Q: How does a nanobody hold a surface that is greasy in one patch and charged in the next? The target is the divalent-cation tolerance protein CutA from Dyella. Its site mixes helix and loop residues with strand aromatics, so a binder must bury oily side chains without stranding charges or backbone polar groups. Residues are numbered sequentially along each chain.
Target sequence: MPDDVLVCLSTCPGAETARALAETLVAEGLAACVNQLPGAISTYAWQGRLHSDPEVLLVIKTTAGRFEALRERLVALHPYEVPELVALPVVDGHATYLDWVRAHAAVGGDGPAPSPAP
Starting nanobody: EVQLVESGGGLVQPGGSLRLSCTASGMISKIYLMGWYRQAPGNQRELAATIVGPDIILYADSVKGRFTISRDKNTVYLQMNSLKPEDTAVYYCHLMLSSLIGSPKEYWGQGTQVTVSS

In silico complex, binder last:
Amino acid sequence: MPDDVLVCLSTCPGAETARALAETLVAEGLAACVNQLPGAISTYAWQGRLHSDPEVLLVIKTTAGRFEALRERLVALHPYEVPELVALPVVDGHATYLDWVRAHAAVGGDGPAPSPAP
Amino acid sequence: EVQLVESGGGLVQPGGSLRLSCTASGMISKIYLMGWYRQAPGNQRELAATIVGPDIILYADSVKGRFTISRDKNTVYLQMNSLKPEDTAVYYCHLMLSSLIGSPKEYWGQGTQVTVSS
């Protein structure tokens, strides 16, 4: 359903990128909220070598109806050609908070303003 | 290999203006982020202004409305108006290139001194 709440995970290389992504996604109504968690170390194998990069983890709250637009915008703004972006369904939560997410990431962008979240 | 050449610093009275420029040269792939950081004596280096991705501009709160960043291809400019003594710092040009999956290359200029004093 387009108002289903998603928690999305993405990583980026530093605080400026994280701020640019977070502020843009929220300001454009593509996400209700983006948490920026520094201190992540991303370990992966690439071209036969093991890498460990410091990164910022983004926790993005949005809806299924906004996800495609969010993905397109995030990929366009991201410094990586293949950025991490995965979506996880929210199976349960505090109803008032989930309603706030739905209202701030609503499809169409013309819905009424909801009550503010915490 | 990329080199950054800065210019435009100097001594100016409070209320005055300066325009910084920084040109990137060498083997430049896709620029992701280009802008300016500053460091006052005894302080940590902090963001002043940067252009991120195709169209996002970030300013530190302390310079909003007084500084304007712009970019023309591989050159970034910082117009600094209404300068205050607290703007006194070494200003560093900063460049980050896009990467495939992580570890984007970053480059720093040598710094240019800006001094605001009566």

A: Structures and binding outcomes here are all computed predictions; none has been measured. At the start, the binder's CDR1 and CDR2 mostly face target helix residues such as Glu16, Ala20 and Leu77, while CDR3 runs along Trp46, Pro79 and Glu81.

Q: The first design changes tyrosine 32 to tryptophan in CDR1 and serine 98 to leucine in CDR3. Tyr32 lies against target Thr17, Leu77, His78 and Pro79, and its side chain hydrogen-bonds to the backbone of Leu77. Ser98 only grazes Pro79. Is the pair predicted to be a gain or a loss for binding?

A: A loss, and a large one, so the start remains the current lead. Neither new side chain is placed reliably enough to read its contacts. Tryptophan is bulkier and lacks tyrosine's hydroxyl, which may matter, but the two changes can't be separated.

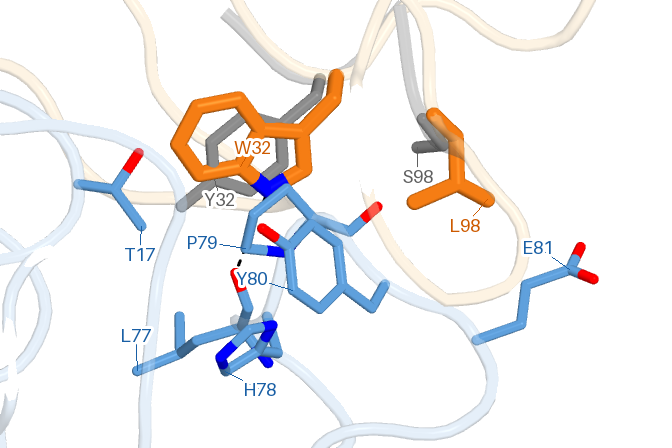
Tyrosine 32 to tryptophan and serine 98 to leucine, with the old side chains gray, the new ones orange and target residues including Leu77, His78 and Pro79 blue. In every panel, a dashed line is a polar contact in that particular model; a bond that most other predictions lack is treated as absent in the text.

Q: Next, proline 54 to leucine in CDR2 and leucine 100 to valine in CDR3. Pro54 rests on target Leu77. Leu100 covers Trp46 and Glu81 and pairs backbone to backbone with Glu81 and Val82. What is the predicted impact on the bound state?

A: It is stabilised, and this design becomes the current lead. Val100 keeps all of Leu100's contacts, while Leu54 has no lasting one. Nearby, Leu47 and Thr50 now meet Glu16, but Asp55 loses its salt bridge with Arg73 and Ile56 loses Thr24. That mixed tally doesn't explain the gain.

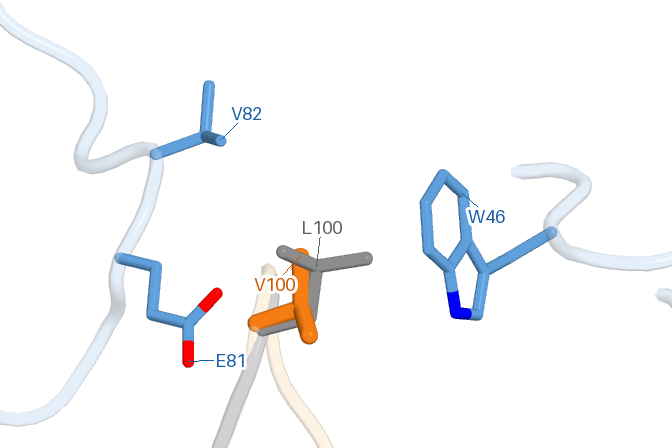
Leucine 100 to valine, beside target Trp46, Glu81 and Val82.

Q: On that lead, tyrosine 32 to leucine comes with leucine 58 to valine in CDR2. Tyr32 still touches target Thr17, His78 and Pro79 and bonds to the Leu77 backbone; Leu58 sits on Glu16 and Arg19. Is this predicted to be the better binder?

A: No, it is predicted to be far worse, and the lead stands. Both new side chains are too uncertainly placed to interpret. Leucine has neither the ring nor the hydroxyl of tyrosine, a plausible part of the problem, though valine 58 may share the blame.

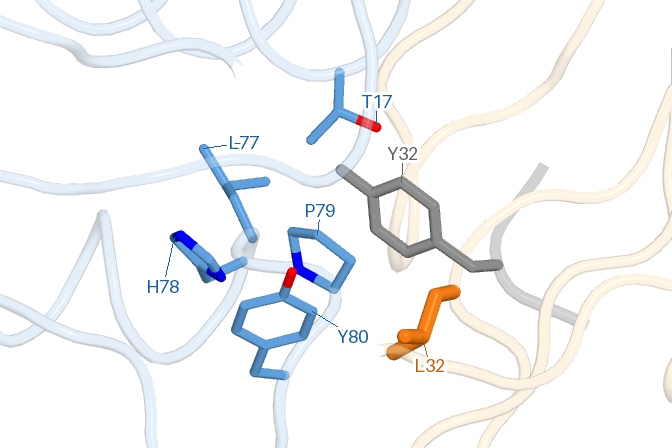
Tyrosine 32 to leucine, near target Thr17, Leu77, His78 and Pro79.

Q: Now a single change in CDR2, glycine 53 to isoleucine. Gly53 has no lasting contact with the target. Does predicted binding drop?

A: No, it climbs, and isoleucine 53 is carried forward. Ile53 settles on target Leu77, and neighbouring Leu54 now reaches Ala76 and Leu77. Tyr37 also gains contact with Glu16, while Thr50 loses Glu16 and Ile56 loses Ala20. The likely reason is simple: an oily side chain now covers an oily patch that glycine left bare.

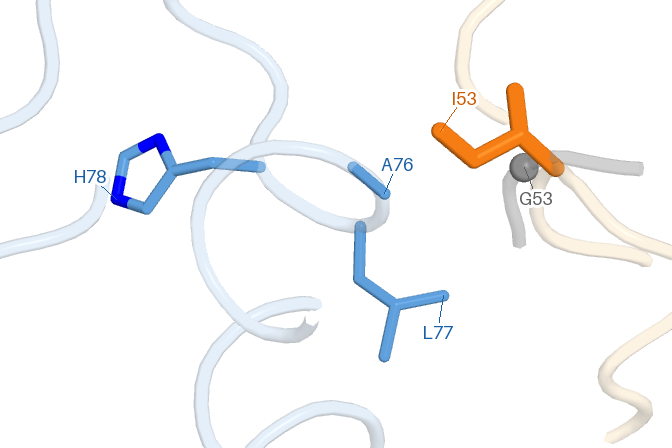
Glycine 53 to isoleucine, facing target Ala76, Leu77 and His78.

Q: In CDR3, serine 98 to lysine joins glycine 102 to proline. Ser98 only brushes target Pro79, and Gly102 lightly meets Tyr44, Asp53 and Tyr80. Would this hurt how the binder is predicted to stick?

A: Yes, it's expected to hurt, so the lead is unchanged. The new residues do make contacts: Lys98's side chain bonds to the His78 backbone and lies on Pro79, while Pro102 touches Tyr44 and Tyr80 and bonds to Tyr44 through its own backbone. But Val100 loses its packing against Trp46 and Glu81 and its backbone pairing with Glu81. Stiff proline may have shifted the loop, though lysine came with it.

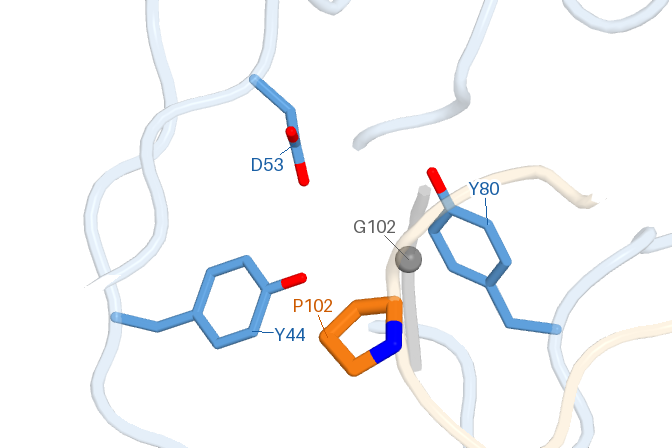
Glycine 102 to proline, near target Tyr44, Asp53 and Tyr80.

Q: The next design takes valine 52 to phenylalanine in CDR2 and serine 103 to asparagine in CDR3. Val52 touches target Ala20. Ser103 hydrogen-bonds to Asp53 through both backbone and side chain. Is a gain or a loss predicted?

A: A gain, and both changes join the current lead. Phe52 spreads over Glu16, Thr17 and Ala20. Asn103 still rests against Asp53, but without the hydrogen bonds. The larger aromatic surface at 52 probably helps, though asparagine's share is unknown.

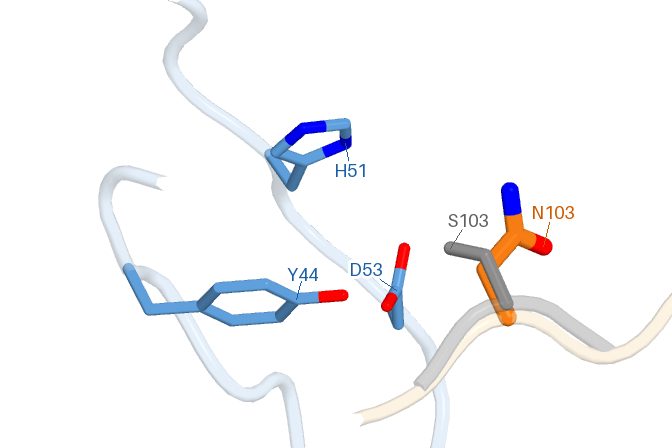
Serine 103 to asparagine, near target Tyr44, His51 and Asp53.

Q: Tyrosine 32 to threonine is paired with glycine 102 to methionine. Tyr32 has its usual contacts with target Thr17, His78 and Pro79 and its bond to the Leu77 backbone; Gly102 skims Tyr44, Asp53 and Tyr80. How is the bound state predicted to respond?

A: It is strongly destabilised, and the lead holds. Thr32 keeps only Pro79. Met102 adds contacts with Ser42, Tyr44, Glu55 and Tyr80, yet Ile56 loses Leu77 and Ile101 loses Val82. Threonine is probably too small to do tyrosine's job, but methionine may contribute to the loss.

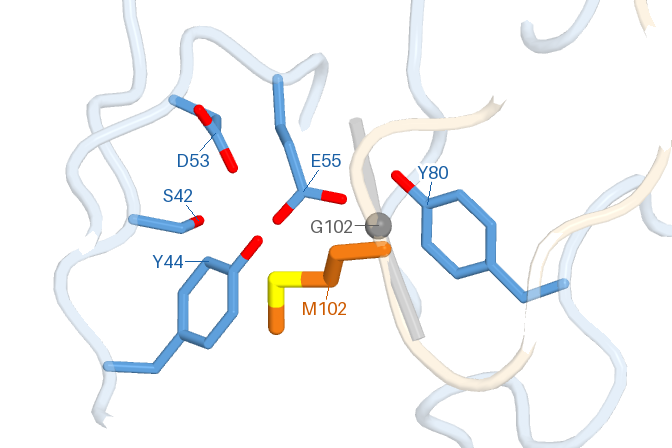
Glycine 102 to methionine, near target Ser42, Tyr44, Glu55 and Tyr80.

Q: Two CDR2 neighbours change next: leucine 58 to phenylalanine and tyrosine 59 to histidine. Leu58 covers target Glu16 and Arg19, and Tyr59's backbone bonds to Arg19. Is this predicted to be the better binder?

A: No, predicted worse, so neither is kept. Phe58 turns up against Ala20 and Glu23 instead, His59 has no lasting contact, and Phe52 loses Thr17. The bulkier ring at 58 may disturb a close fit, but the pair can't be untangled.

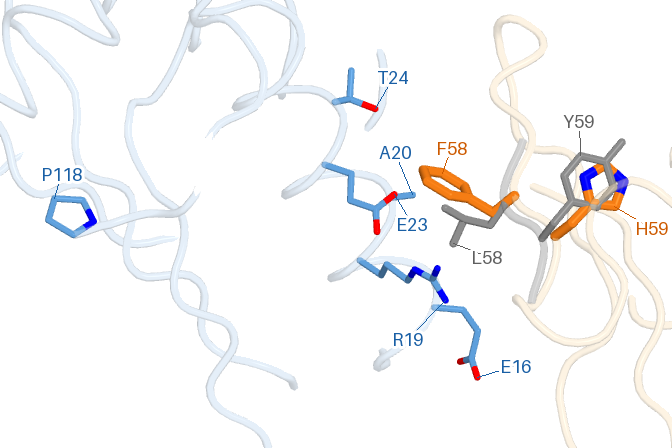
Leucine 58 to phenylalanine and tyrosine 59 to histidine, near target Glu16, Arg19, Ala20 and Glu23.

Q: In CDR3, serine 98 to aspartate and serine 99 to threonine. Ser98 skims target Pro79, while Ser99 pairs backbone to backbone with Pro79 and Glu81. Does predicted binding drop?

A: Yes, it drops, and the lead stays put. Asp98 still only skims Pro79. Thr99 keeps the backbone pairing and adds Tyr80, while Ile101 loses Val82. Those contacts hardly account for the result.

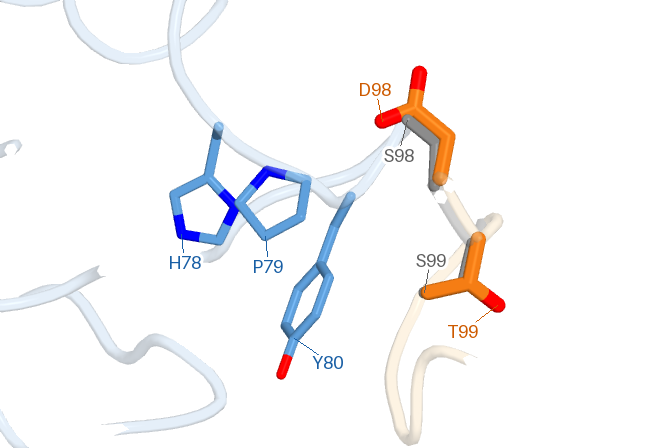
Serine 98 to aspartate and serine 99 to threonine, near target His78, Pro79 and Tyr80.

Q: Isoleucine 56 to threonine in CDR2 accompanies glycine 102 to leucine in CDR3. Ile56 sits on target Leu77; Gly102 lightly meets Tyr44, Asp53 and Tyr80. Would this hurt predicted binding?

A: Yes, badly, by the prediction, and the lead is unchanged. Thr56 merely brushes Thr24 and Leu77. Leu102 gains Tyr44, Glu55 and Tyr80, but adjacent Ile101 loses Tyr44 and Val82. Swapping an oily side chain for a more polar one beside Leu77 is a likely cost, perhaps alongside crowding at 102.

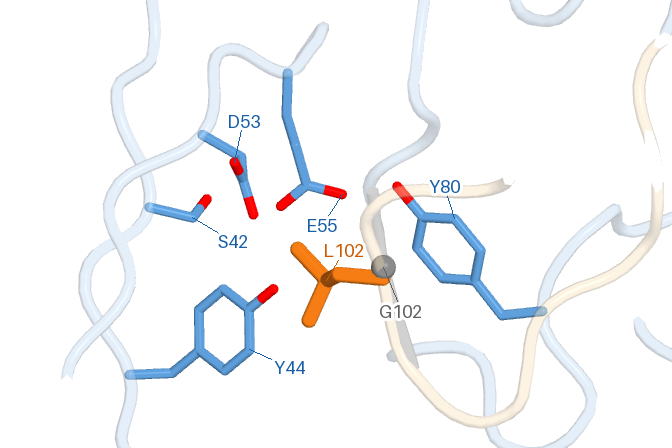
Glycine 102 to leucine, near target Tyr44, Glu55 and Tyr80.

Q: Lysine returns at 98, replacing serine, this time with lysine 105 to proline. Ser98 grazes target Pro79, and Lys105 has no steady contact. Gain or loss, as predicted?

A: A gain, and the design becomes the current lead. Lys98 lies on Pro79 and forms a salt bridge with Glu81; Pro105 touches nothing lasting. Opposite charges meeting at Glu81 is the likeliest reason, though proline 105 could help indirectly.

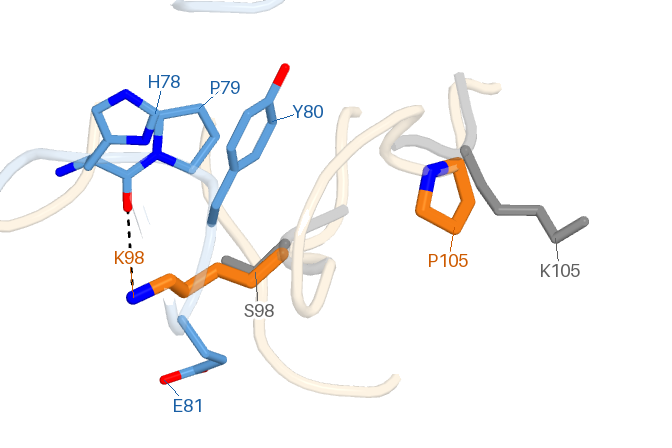
Serine 98 to lysine and lysine 105 to proline, near target Pro79, Tyr80 and Glu81.

Q: Serine 99 to proline comes alone. Ser99 pairs backbone to backbone with target Pro79 and Glu81. How would the bound state be predicted to change?

A: It is strongly destabilised, so serine stays. Pro99 only skims Pro79 and Glu81, the backbone pairing is gone, and Ile101 loses Val82. Proline's restricted backbone is a poor substitute in a stretch that relies on such pairing.

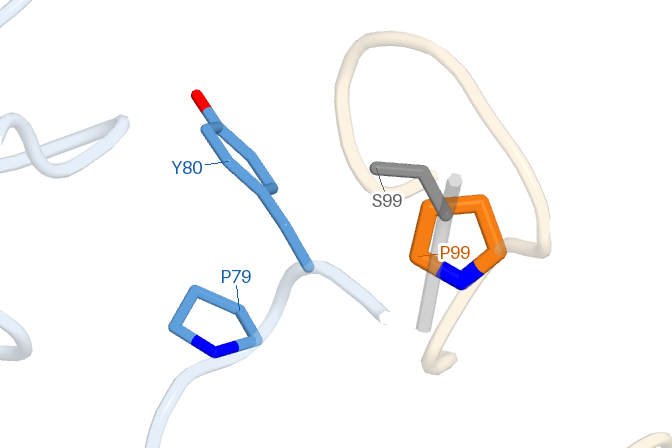
Serine 99 to proline, near target Pro79 and Tyr80.

Q: Phenylalanine 52 to asparagine is combined with serine 99 to alanine. Phe52 covers target Glu16, Thr17 and Ala20; Ser99 has its backbone pairing with Pro79 and Glu81. Is this the better binder by prediction?

A: No, far worse, and the lead is retained. Asn52 just brushes Leu77, while Ala99 preserves the pairing. Tyr32 also loses Thr17, and Ile53 loses Leu77. Replacing a large aromatic with a small polar group probably costs most, but alanine isn't cleared.

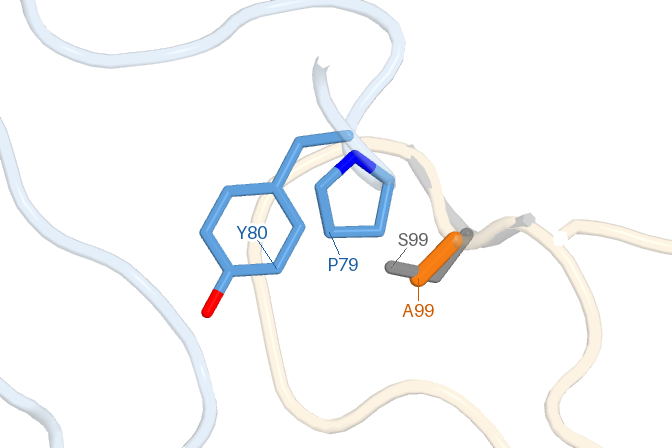
Serine 99 to alanine, near target Pro79 and Tyr80.

Q: What about phenylalanine 52 to isoleucine with serine 99 to glycine? The old residues touch the same target partners as before: Glu16, Thr17 and Ala20 for Phe52, Pro79 and Glu81 for Ser99. Does predicted binding drop?

A: Yes, it drops, though less severely than a large loss, and the lead stands. Ile52 only grazes Ala20; Gly99 keeps the backbone pairing. Isoleucine is oily but offers less surface than phenylalanine, which may explain it, with glycine's added flexibility another candidate.

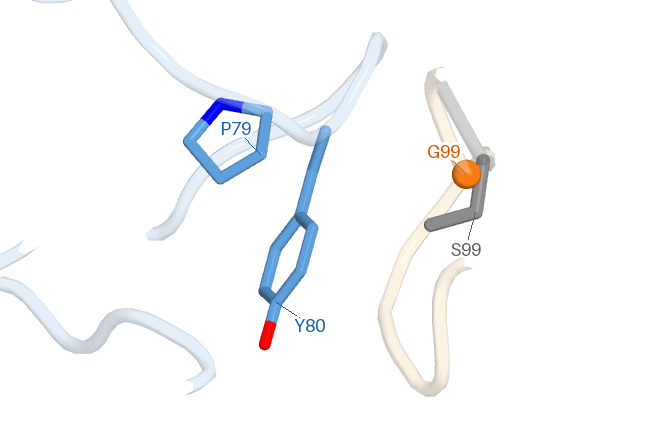
Serine 99 to glycine, near target Pro79 and Tyr80.

Q: Tyrosine 32 to leucine reappears, now with isoleucine 53 to valine. Tyr32 touches target Thr17, Leu77, His78 and Pro79 and bonds to the Leu77 backbone; Ile53 covers Leu77. Would it hurt predicted binding?

A: Yes, it's predicted to hurt a great deal, so neither is adopted. Leu32 keeps only Pro79, whereas Val53 still meets Leu77. Lys98 gains a bond to the Ala76 backbone, but Tyr37 loses its hydrogen bond to Glu16, Leu47 its contact there, and Leu54 its contact with Ala76. The missing tyrosine contacts are the likelier cause.

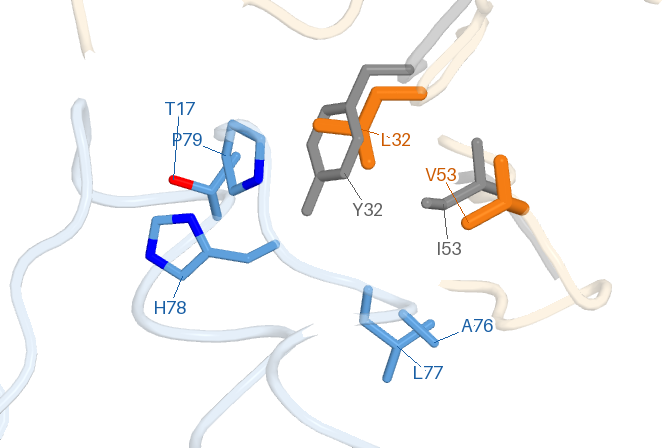
Tyrosine 32 to leucine and isoleucine 53 to valine, near target Thr17, Ala76, Leu77 and Pro79.

Q: Serine 99 to leucine and valine 100 to methionine change adjacent CDR3 residues. Ser99 pairs with the target backbone at Pro79 and Glu81; Val100 touches Trp46 and pairs with Glu81 and Val82. Gain or loss, by prediction?

A: A large loss, and the lead is unchanged. Both residues keep their backbone pairing, and Met100 even adds contact with Glu81 and Val82. Only Leu47's contact with Glu16 disappears, so the contacts don't explain the size of the fall. Extra bulk in a tight strand-like stretch is one possibility.

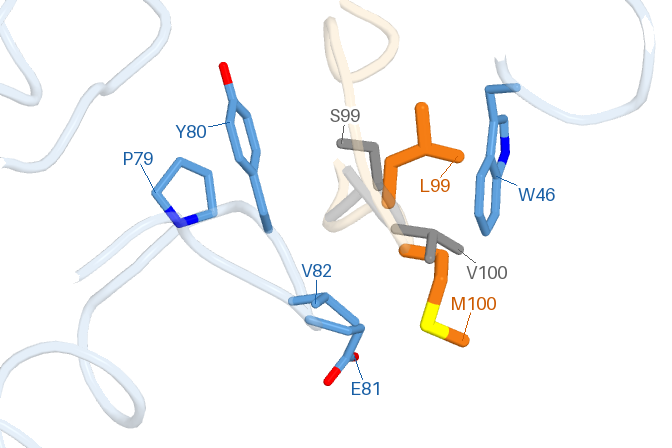
Serine 99 to leucine and valine 100 to methionine, near target Trp46, Pro79, Glu81 and Val82.

Q: Which design ends up best, and what does this target want?

A: The best is the lead carrying phenylalanine 52, isoleucine 53, leucine 54, lysine 98, valine 100, asparagine 103 and proline 105, predicted to bind far better than the start.
Best design: EVQLVESGGGLVQPGGSLRLSCTASGMISKIYLMGWYRQAPGNQRELAATIFILDIILYADSVKGRFTISRDKNTVYLQMNSLKPEDTAVYYCHLMLKSVIGNPPEYWGQGTQVTVSS

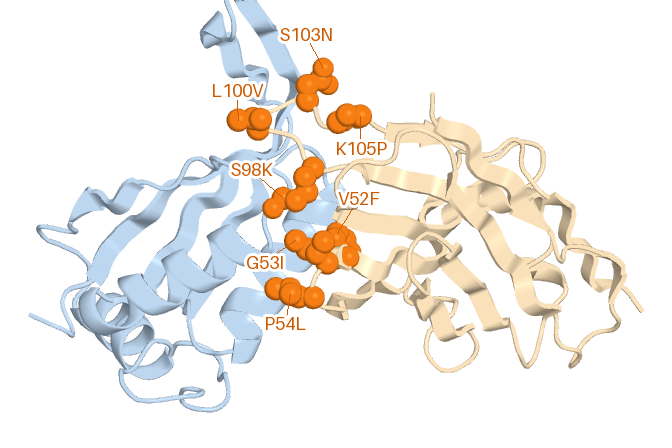
The whole complex, target pale blue and binder pale orange, with side chains that differ from the start as orange spheres.

A: The predictions favor tyrosine at 32, touching Thr17, Leu77, His78 and Pro79; tryptophan, leucine and threonine all came with large losses, though always beside another change. In CDR2 they favor oily cover over the helix: phenylalanine at 52, isoleucine at 53, and probably isoleucine at 56 and leucine at 58. Gly53 to isoleucine, made alone, is the clearest support. In CDR3, lysine at 98 suits Glu81, provided the rest of the loop is undisturbed. Position 99 needs a backbone free to pair with Pro79 and Glu81; proline alone fails there, and no other replacement of serine appears in a winning design. Valine serves well at 100. Avoid filling glycine 102: proline, methionine and leucine all gained contacts yet sat in losing designs, each with a partner that may share the blame. More contacts, then, don't guarantee better predicted binding.